Designing a minibinder against a betaproteobacterial acyl carrier protein

Target sequence: MTTKIQSPASTSNTSIIAAPIVSKPNSVEQVSERIKFLLTKYLQEERHDFTEPIEDDMSFDYIGLDSLARVNLLVGLEKECGVSLDPTAAYDFVTVRALSEFVWSVVSGTPMDIKKVLEI

Starting binder: SPYKFLFLERFETNEEKLRALEDYYSDFSRAYDGQPEDVKAKLRELMDDIREEMEYLRRAIAQ

In silico complex, binder last:
Amino acid sequence: MTTKIQSPASTSNTSIIAAPIVSKPNSVEQVSERIKFLLTKYLQEERHDFTEPIEDDMSFDYIGLDSLARVNLLVGLEKECGVSLDPTAAYDFVTVRALSEFVWSVVSGTPMDIKKVLEI
Amino acid sequence: SPYKFLFLERFETNEEKLRALEDYYSDFSRAYDGQPEDVKAKLRELMDDIREEMEYLRRAIAQ
Repeated sequence: MTTKIQSPASTSNTSIIAAPIVSKPNSVEQVSERIKFLLTKYLQEERHDFTEPIEDDMSFDYIGLDSLARVNLLVGLEKECGVSLDPTAAYDFVTVRALSEFVWSVVSGTPMDIKKVLEI
Repeated sequence: SPYKFLFLERFETNEEKLRALEDYYSDFSRAYDGQPEDVKAKLRELMDDIREEMEYLRRAIAQ
């Protein structure tokens, strides 16, 4: 049975720049780098006093992100990675590494080992 | 998602979980009007999910 995916009659003018393909990361490491980019930008814009280089094992509590900052991080990640993310993710996956693994599982469609990701 | 509200597992009782969610909901409600529309949309998702979980916890506590 053919689900009628809407014919591309008007998609011939769809820009090659149509965002999701260009925006998708290709690895968990690229997700981590995008999280670090967004955090650096947010901390600078908010004149936050955290000055250390951001590392994968750092928690968002250690960096000093309040609850609203975590929502902003998720919004930015959705845009940077071209995915939809559960709004609780930055409260469940609280280190750069853990959030990277979660977002990568969403992007790639592969399951993550939640005990391993959250054990530490 | 099977991963919603995992952070509540650090609490021992439903009363503690409920109090934490009420605090989050209050904070988001106060911040809401000042946010850009894309952040508002994510806050609405989050606040709706929190509200559903609080309703569940209130019923569980009442038993």

All structures and binding outcomes here are computed predictions, not measurements.

1. The first mutant is L6K/F28N/K42L/L46T. Binder L6 touches target D92 and I114, F28 and L46 flank target Y91, and K42 forms a salt bridge with target E78. The mutant is predicted to weaken binding greatly, so the starting design remains the baseline. L42 keeps the nonpolar contacts but loses the bridge, and K6 loses the backbone hydrogen bond to D92. N28 and T46 make hydrogen bonds but leave Y91, probably a poor trade for buried nonpolar surface.

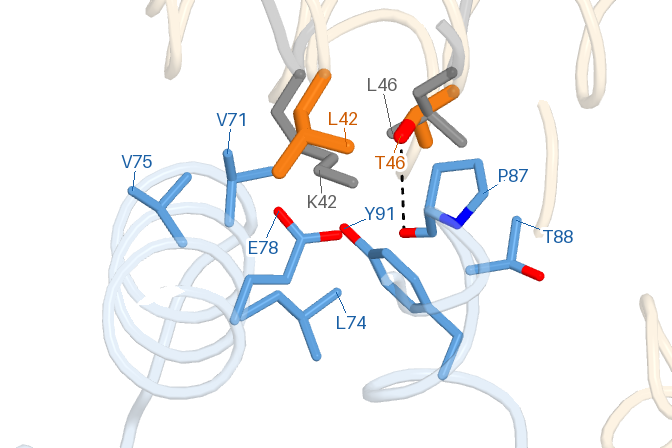
K42L and L46T near target V71, E78, P87 and Y91, with old side chains gray, new ones orange and target residues blue. The close-ups each come from a single predicted structure, whose polar contacts are dashed; the text counts only contacts that most of the models share.

2. L46F/D49L/I50L/E53Q edits helix 3, where L46 touches target P87 and Y91, D49 grazes P87, and I50 and E53 make no steady contact. It is predicted to strengthen binding and becomes the baseline. F46 now reaches target V71 and T88 as well, and L49 rests on P87. Fuller nonpolar coverage of this patch is a plausible reason, though no edit is tested alone.

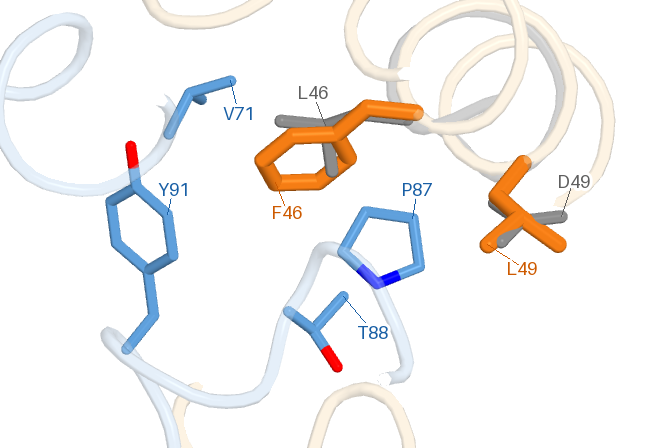
L46F and D49L beside target V71, P87, T88 and Y91.

3. In S1R/F28Y/A31L, the old serine hydrogen-bonds to target D86, the phenylalanine lies against S67 and V71, and the alanine meets L68. Binding is predicted to weaken sharply. R1 finds no partner, and although Y28 adds hydrogen bonds, binder L43 and F46 lose contact with target L68 and V71, respectively. The larger side chains may hold helix 3 away.

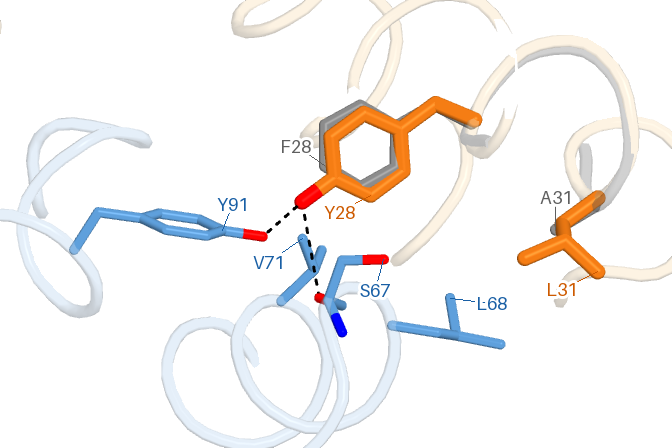
F28Y and A31L with target S67, L68, V71 and Y91.

4. K4M/F5I/F7Q replaces a salt bridge to target D86 and two phenylalanines that touch T88 and bond to D92 through their backbones. The set is predicted to weaken binding. M4 takes up contacts with T88 and D92, but I5 disengages and Q7 keeps only target Y91. Losing the charge and both rings probably unsettles this stretch.

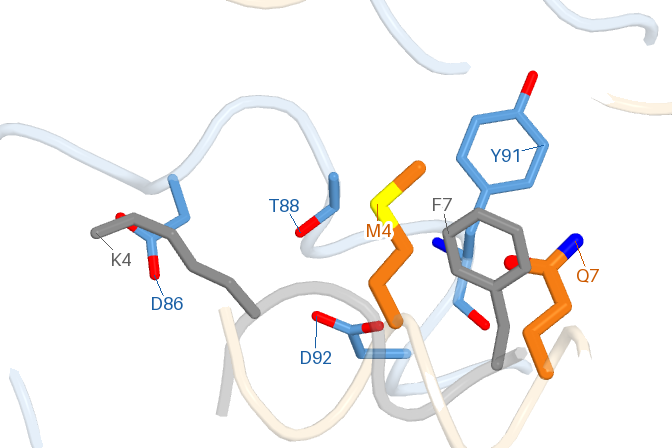
F7Q and K4M near target D86, T88, Y91 and D92.

5. Y3F/Y24I/F28Y/F46M changes four aromatics. Y3 sits among target F93, F102, M112 and I114, while the others cover the surface around target S67, V71 and Y91. The prediction is much weaker binding. F3 leaves its patch, I24 loses S67 and M46 loses V71, while Y28 hydrogen-bonds to Y91. The tyrosine hydroxyl at position 3 may matter, but the other edits could also displace the N-terminus.

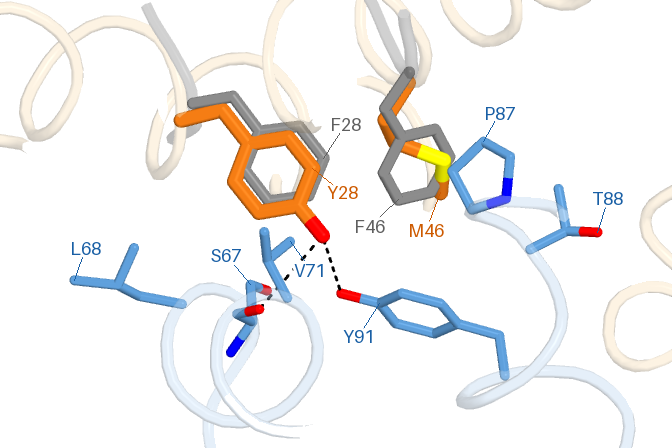
F46M and F28Y beside target S67, V71, P87 and Y91.

6. F5Q/Q35G/K42N/F46Y alters residues touching target T88, L68, E78 and P87, respectively. It is predicted to weaken binding severely. No reliable bound arrangement emerges, so there are no new contacts to interpret. On chemistry alone, N42 is too short and uncharged to replace the salt bridge.

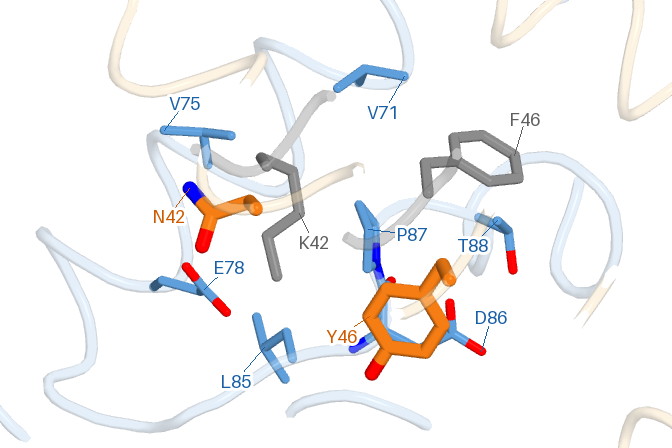
F46Y and K42N with target V71, V75, E78 and P87.

7. Next is K4N/L6N/F46W, where K4 pairs with target D86, L6 meets D92, and F46 spans V71, P87, T88 and Y91. Predicted binding weakens. N6 preserves the D92 contacts, but N4 has no partner, W46 misses V71, and binder Y3 slips off target F93 and F102. The lost charge and a poorly fitting larger ring may both contribute.

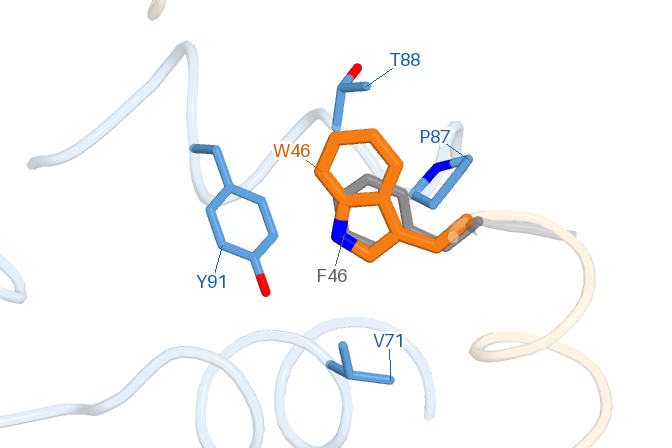
F46W beside target V71, P87, T88 and Y91.

8. K42R/E45D/F46Y makes conservative edits to three residues touching target P87, with K42 also bonding to target E78 and the L85 backbone. Binding is predicted to be far weaker. Again the model finds no dependable placement. Both mutants with Y46 end this way, suggesting that its hydroxyl suits the site poorly, although both also replace K42.

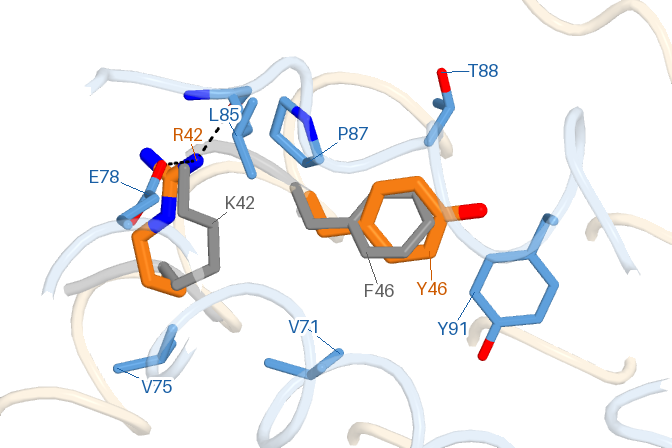
K42R and F46Y near target E78, L85, P87 and Y91.

9. A31W/D38S changes the alanine against target L68 and the aspartate that touches V75 and forms a salt bridge with K79. This pair is predicted to weaken binding. The binder docks differently, with W31 on target P87 and S38 making no steady contact. Tryptophan is probably too large for the original site, and serine cannot replace the charge.

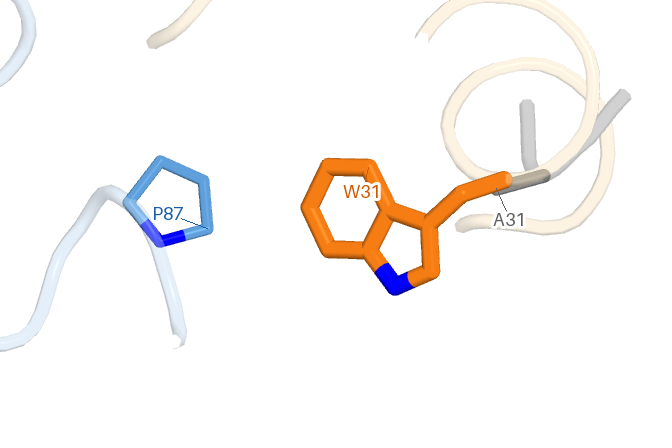
A31W near target P87, with the old binder superposed on the new pose.

10. In K4R/Y24L, the lysine pairs with target D86 and the tyrosine touches S67 and Y91. The mutant is predicted to strengthen binding, and both edits carry forward. R4 maintains the salt bridge, L24 retains Y91, and binder F5 gains a backbone hydrogen bond to target T88. Arginine's longer reach may let the N-terminal loop settle better.

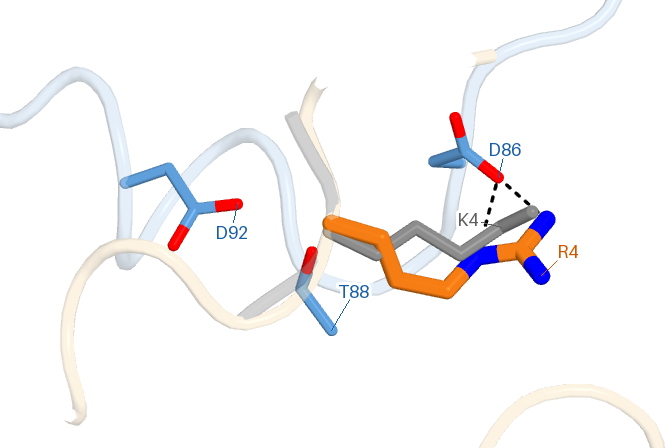
K4R with target D86, T88 and D92.

11. R4K/F7Y/E45Y edits the partner of target D86, the ring against T88, Y91 and D92, and a glutamate on P87. The model predicts weaker binding. Y45 still touches P87, but K4 forms no salt bridge, Y7 loses T88, and binder Y3 leaves target M112 and I114. A looser N-terminal segment is the likely cost.

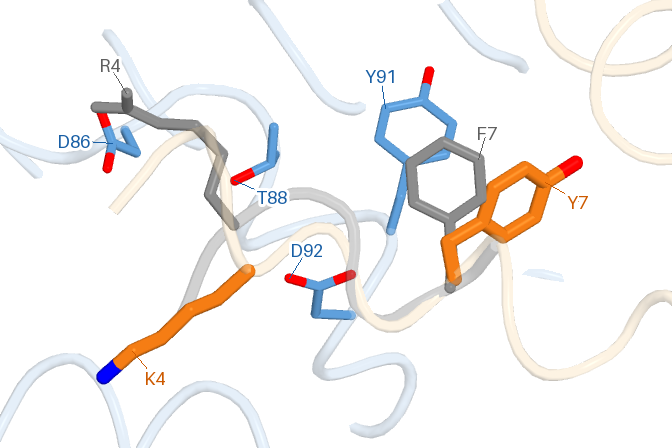
F7Y and R4K near target D86, T88, Y91 and D92.

12. E9R/A20V/R51E edits one residue in each helix, none in steady contact with the target. It is predicted to strengthen binding and becomes the baseline. The new residues also stay clear, while binder S1 and R4 nestle against target D86 and S1 gives up its hydrogen bond. These small shifts do not explain the gain, which may arise within the binder's fold.

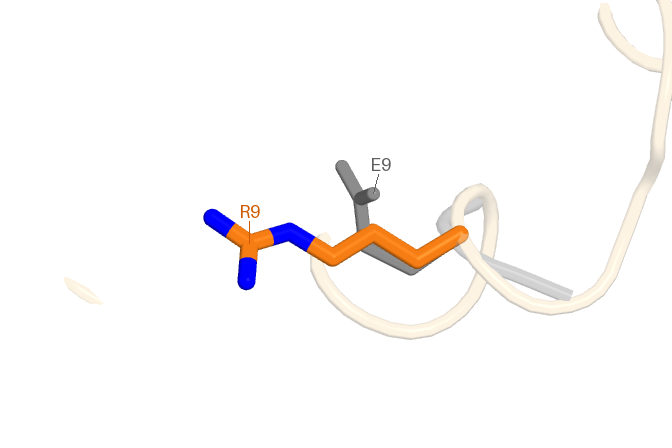
E9R, with no target residue close enough to draw.

13. Y56I/R59A replaces two helix 3 residues that lack steady target contacts. Predicted binding is essentially unchanged, and the baseline stays. Both positions remain off the interface, and a new hydrogen bond from binder R10 to the target Y91 backbone brings no evident benefit.

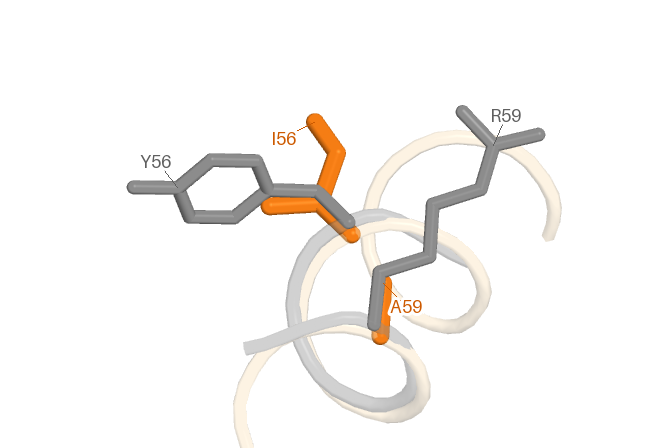
Y56I and R59A, with no target residue close enough to draw.

14. Y3V/F5L removes the rings that meet the target's F93/F102/M112/I114 patch and T88. It is predicted to weaken binding. L5 still touches T88 but loses the backbone hydrogen bond, V3 makes no steady contact, and binder S1 and R4 no longer rest against target D86. The loop probably depends on these rings for anchoring.

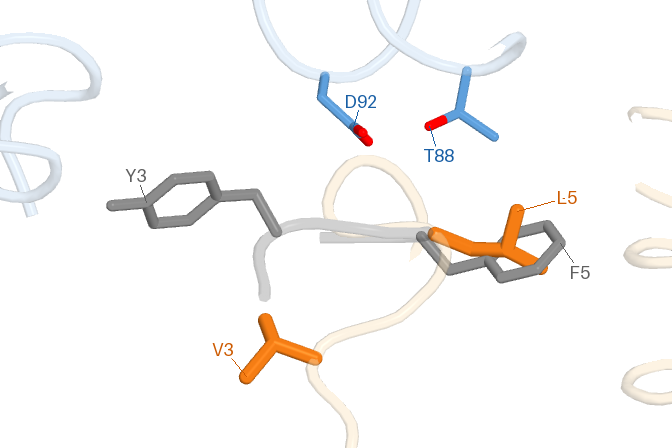
Y3V and F5L near target T88 and D92, with the old binder superposed on the new pose.

15. In V39A/E45G/L49W, the valine brushes target L68, V71, N72 and V75, and the other two residues touch P87. A large weakening of binding is predicted. A39 grazes only N72 and V75, G45 loses contact, and W49 shifts to target T88. This uncovers part of P87, and glycine may also destabilize helix 3.

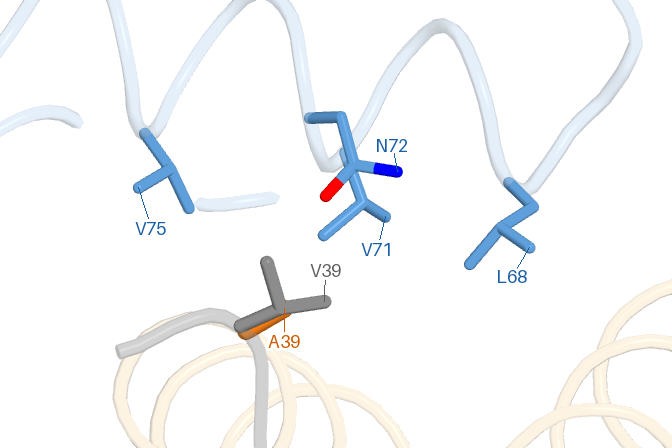
V39A beside target L68, V71, N72 and V75.

16. R4K/L24Y/F46L restores three starting residues at positions now touching target D86, Y91 and the V71/P87 patch. The reversion is predicted to weaken binding. Y24 regains target S67, but K4 makes no salt bridge, L46 loses target V71 and T88, and binder F5 loses its hydrogen bond to T88. The losses at positions 4 and 46 plausibly outweigh the recovered contact.

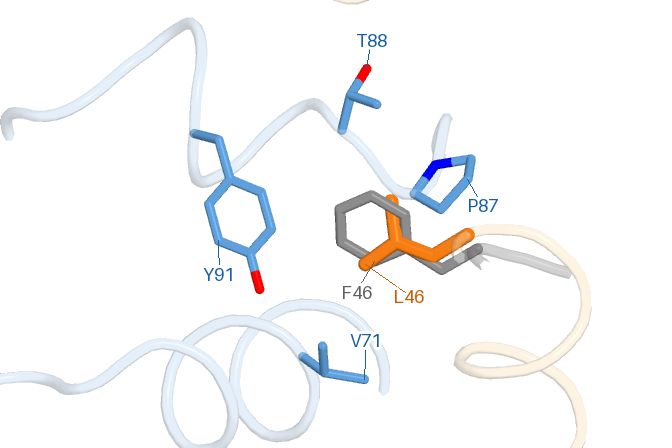
F46L with target V71, P87, T88 and Y91.

17. R4P/R19E/F46L changes the arginine paired with target D86, an arginine outside the interface, and the ring spanning target V71 to Y91. Binding is predicted to weaken. P4 only grazes target D92, E19 touches no target residue, and L46 again keeps just P87 and Y91. The missing salt bridge and smaller side chain at 46 probably both count.

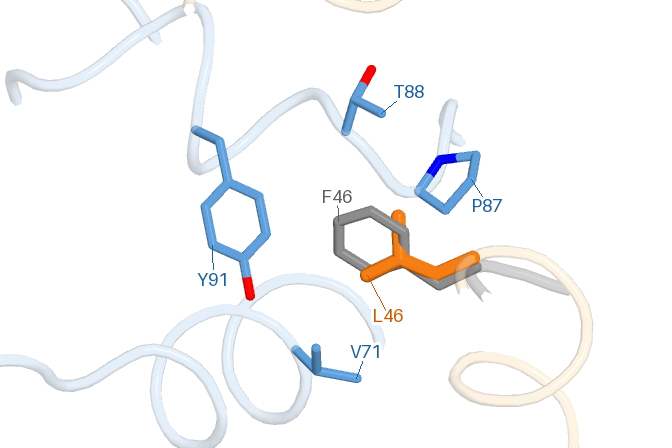
F46L next to target V71, P87, T88 and Y91.

The best design is mutant 12, which carries K4R/E9R/A20V/Y24L/L46F/D49L/I50L/R51E/E53Q. It is predicted to bind far more strongly than the start, with a confidently modelled interface.

Final binder: SPYRFLFLRRFETNEEKLRVLEDLYSDFSRAYDGQPEDVKAKLREFMDLLEEQMEYLRRAIAQ

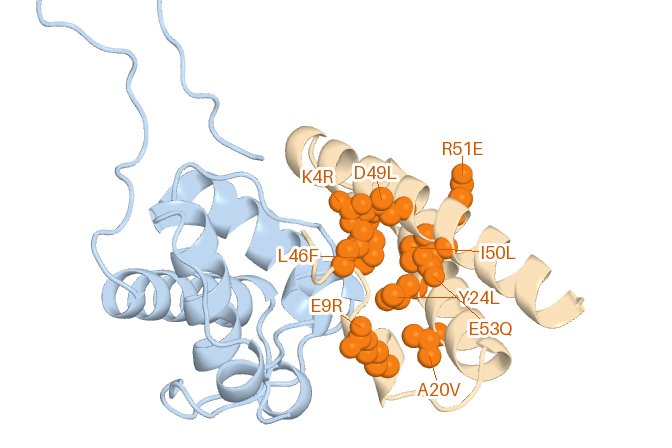
The final complex, with the target pale blue, the binder pale orange and side chains that differ from the start as orange spheres.

The predictions favor a nonpolar core with complementary charges at its edges, although the grouped edits leave individual contributions uncertain. On the binder, F46 covers target V71, P87, T88 and Y91, supported by L24 on Y91, F28 on S67 and V71, and L49 on P87. At the N-terminus, Y3 occupies the target's F93/F102/M112/I114 patch, F5 and F7 lie against T88, and backbone hydrogen bonds reach T88 and D92. The favored charge pairs are binder R4 with target D86, binder K42 with target E78, and binder D38 with target K79.

The same predictions argue against removing those charges or N-terminal rings, adding a hydroxyl to F7, F28 or F46, or otherwise replacing F46. They also disfavor enlarging binder A31 against target L68 and placing glycine at binder position 45.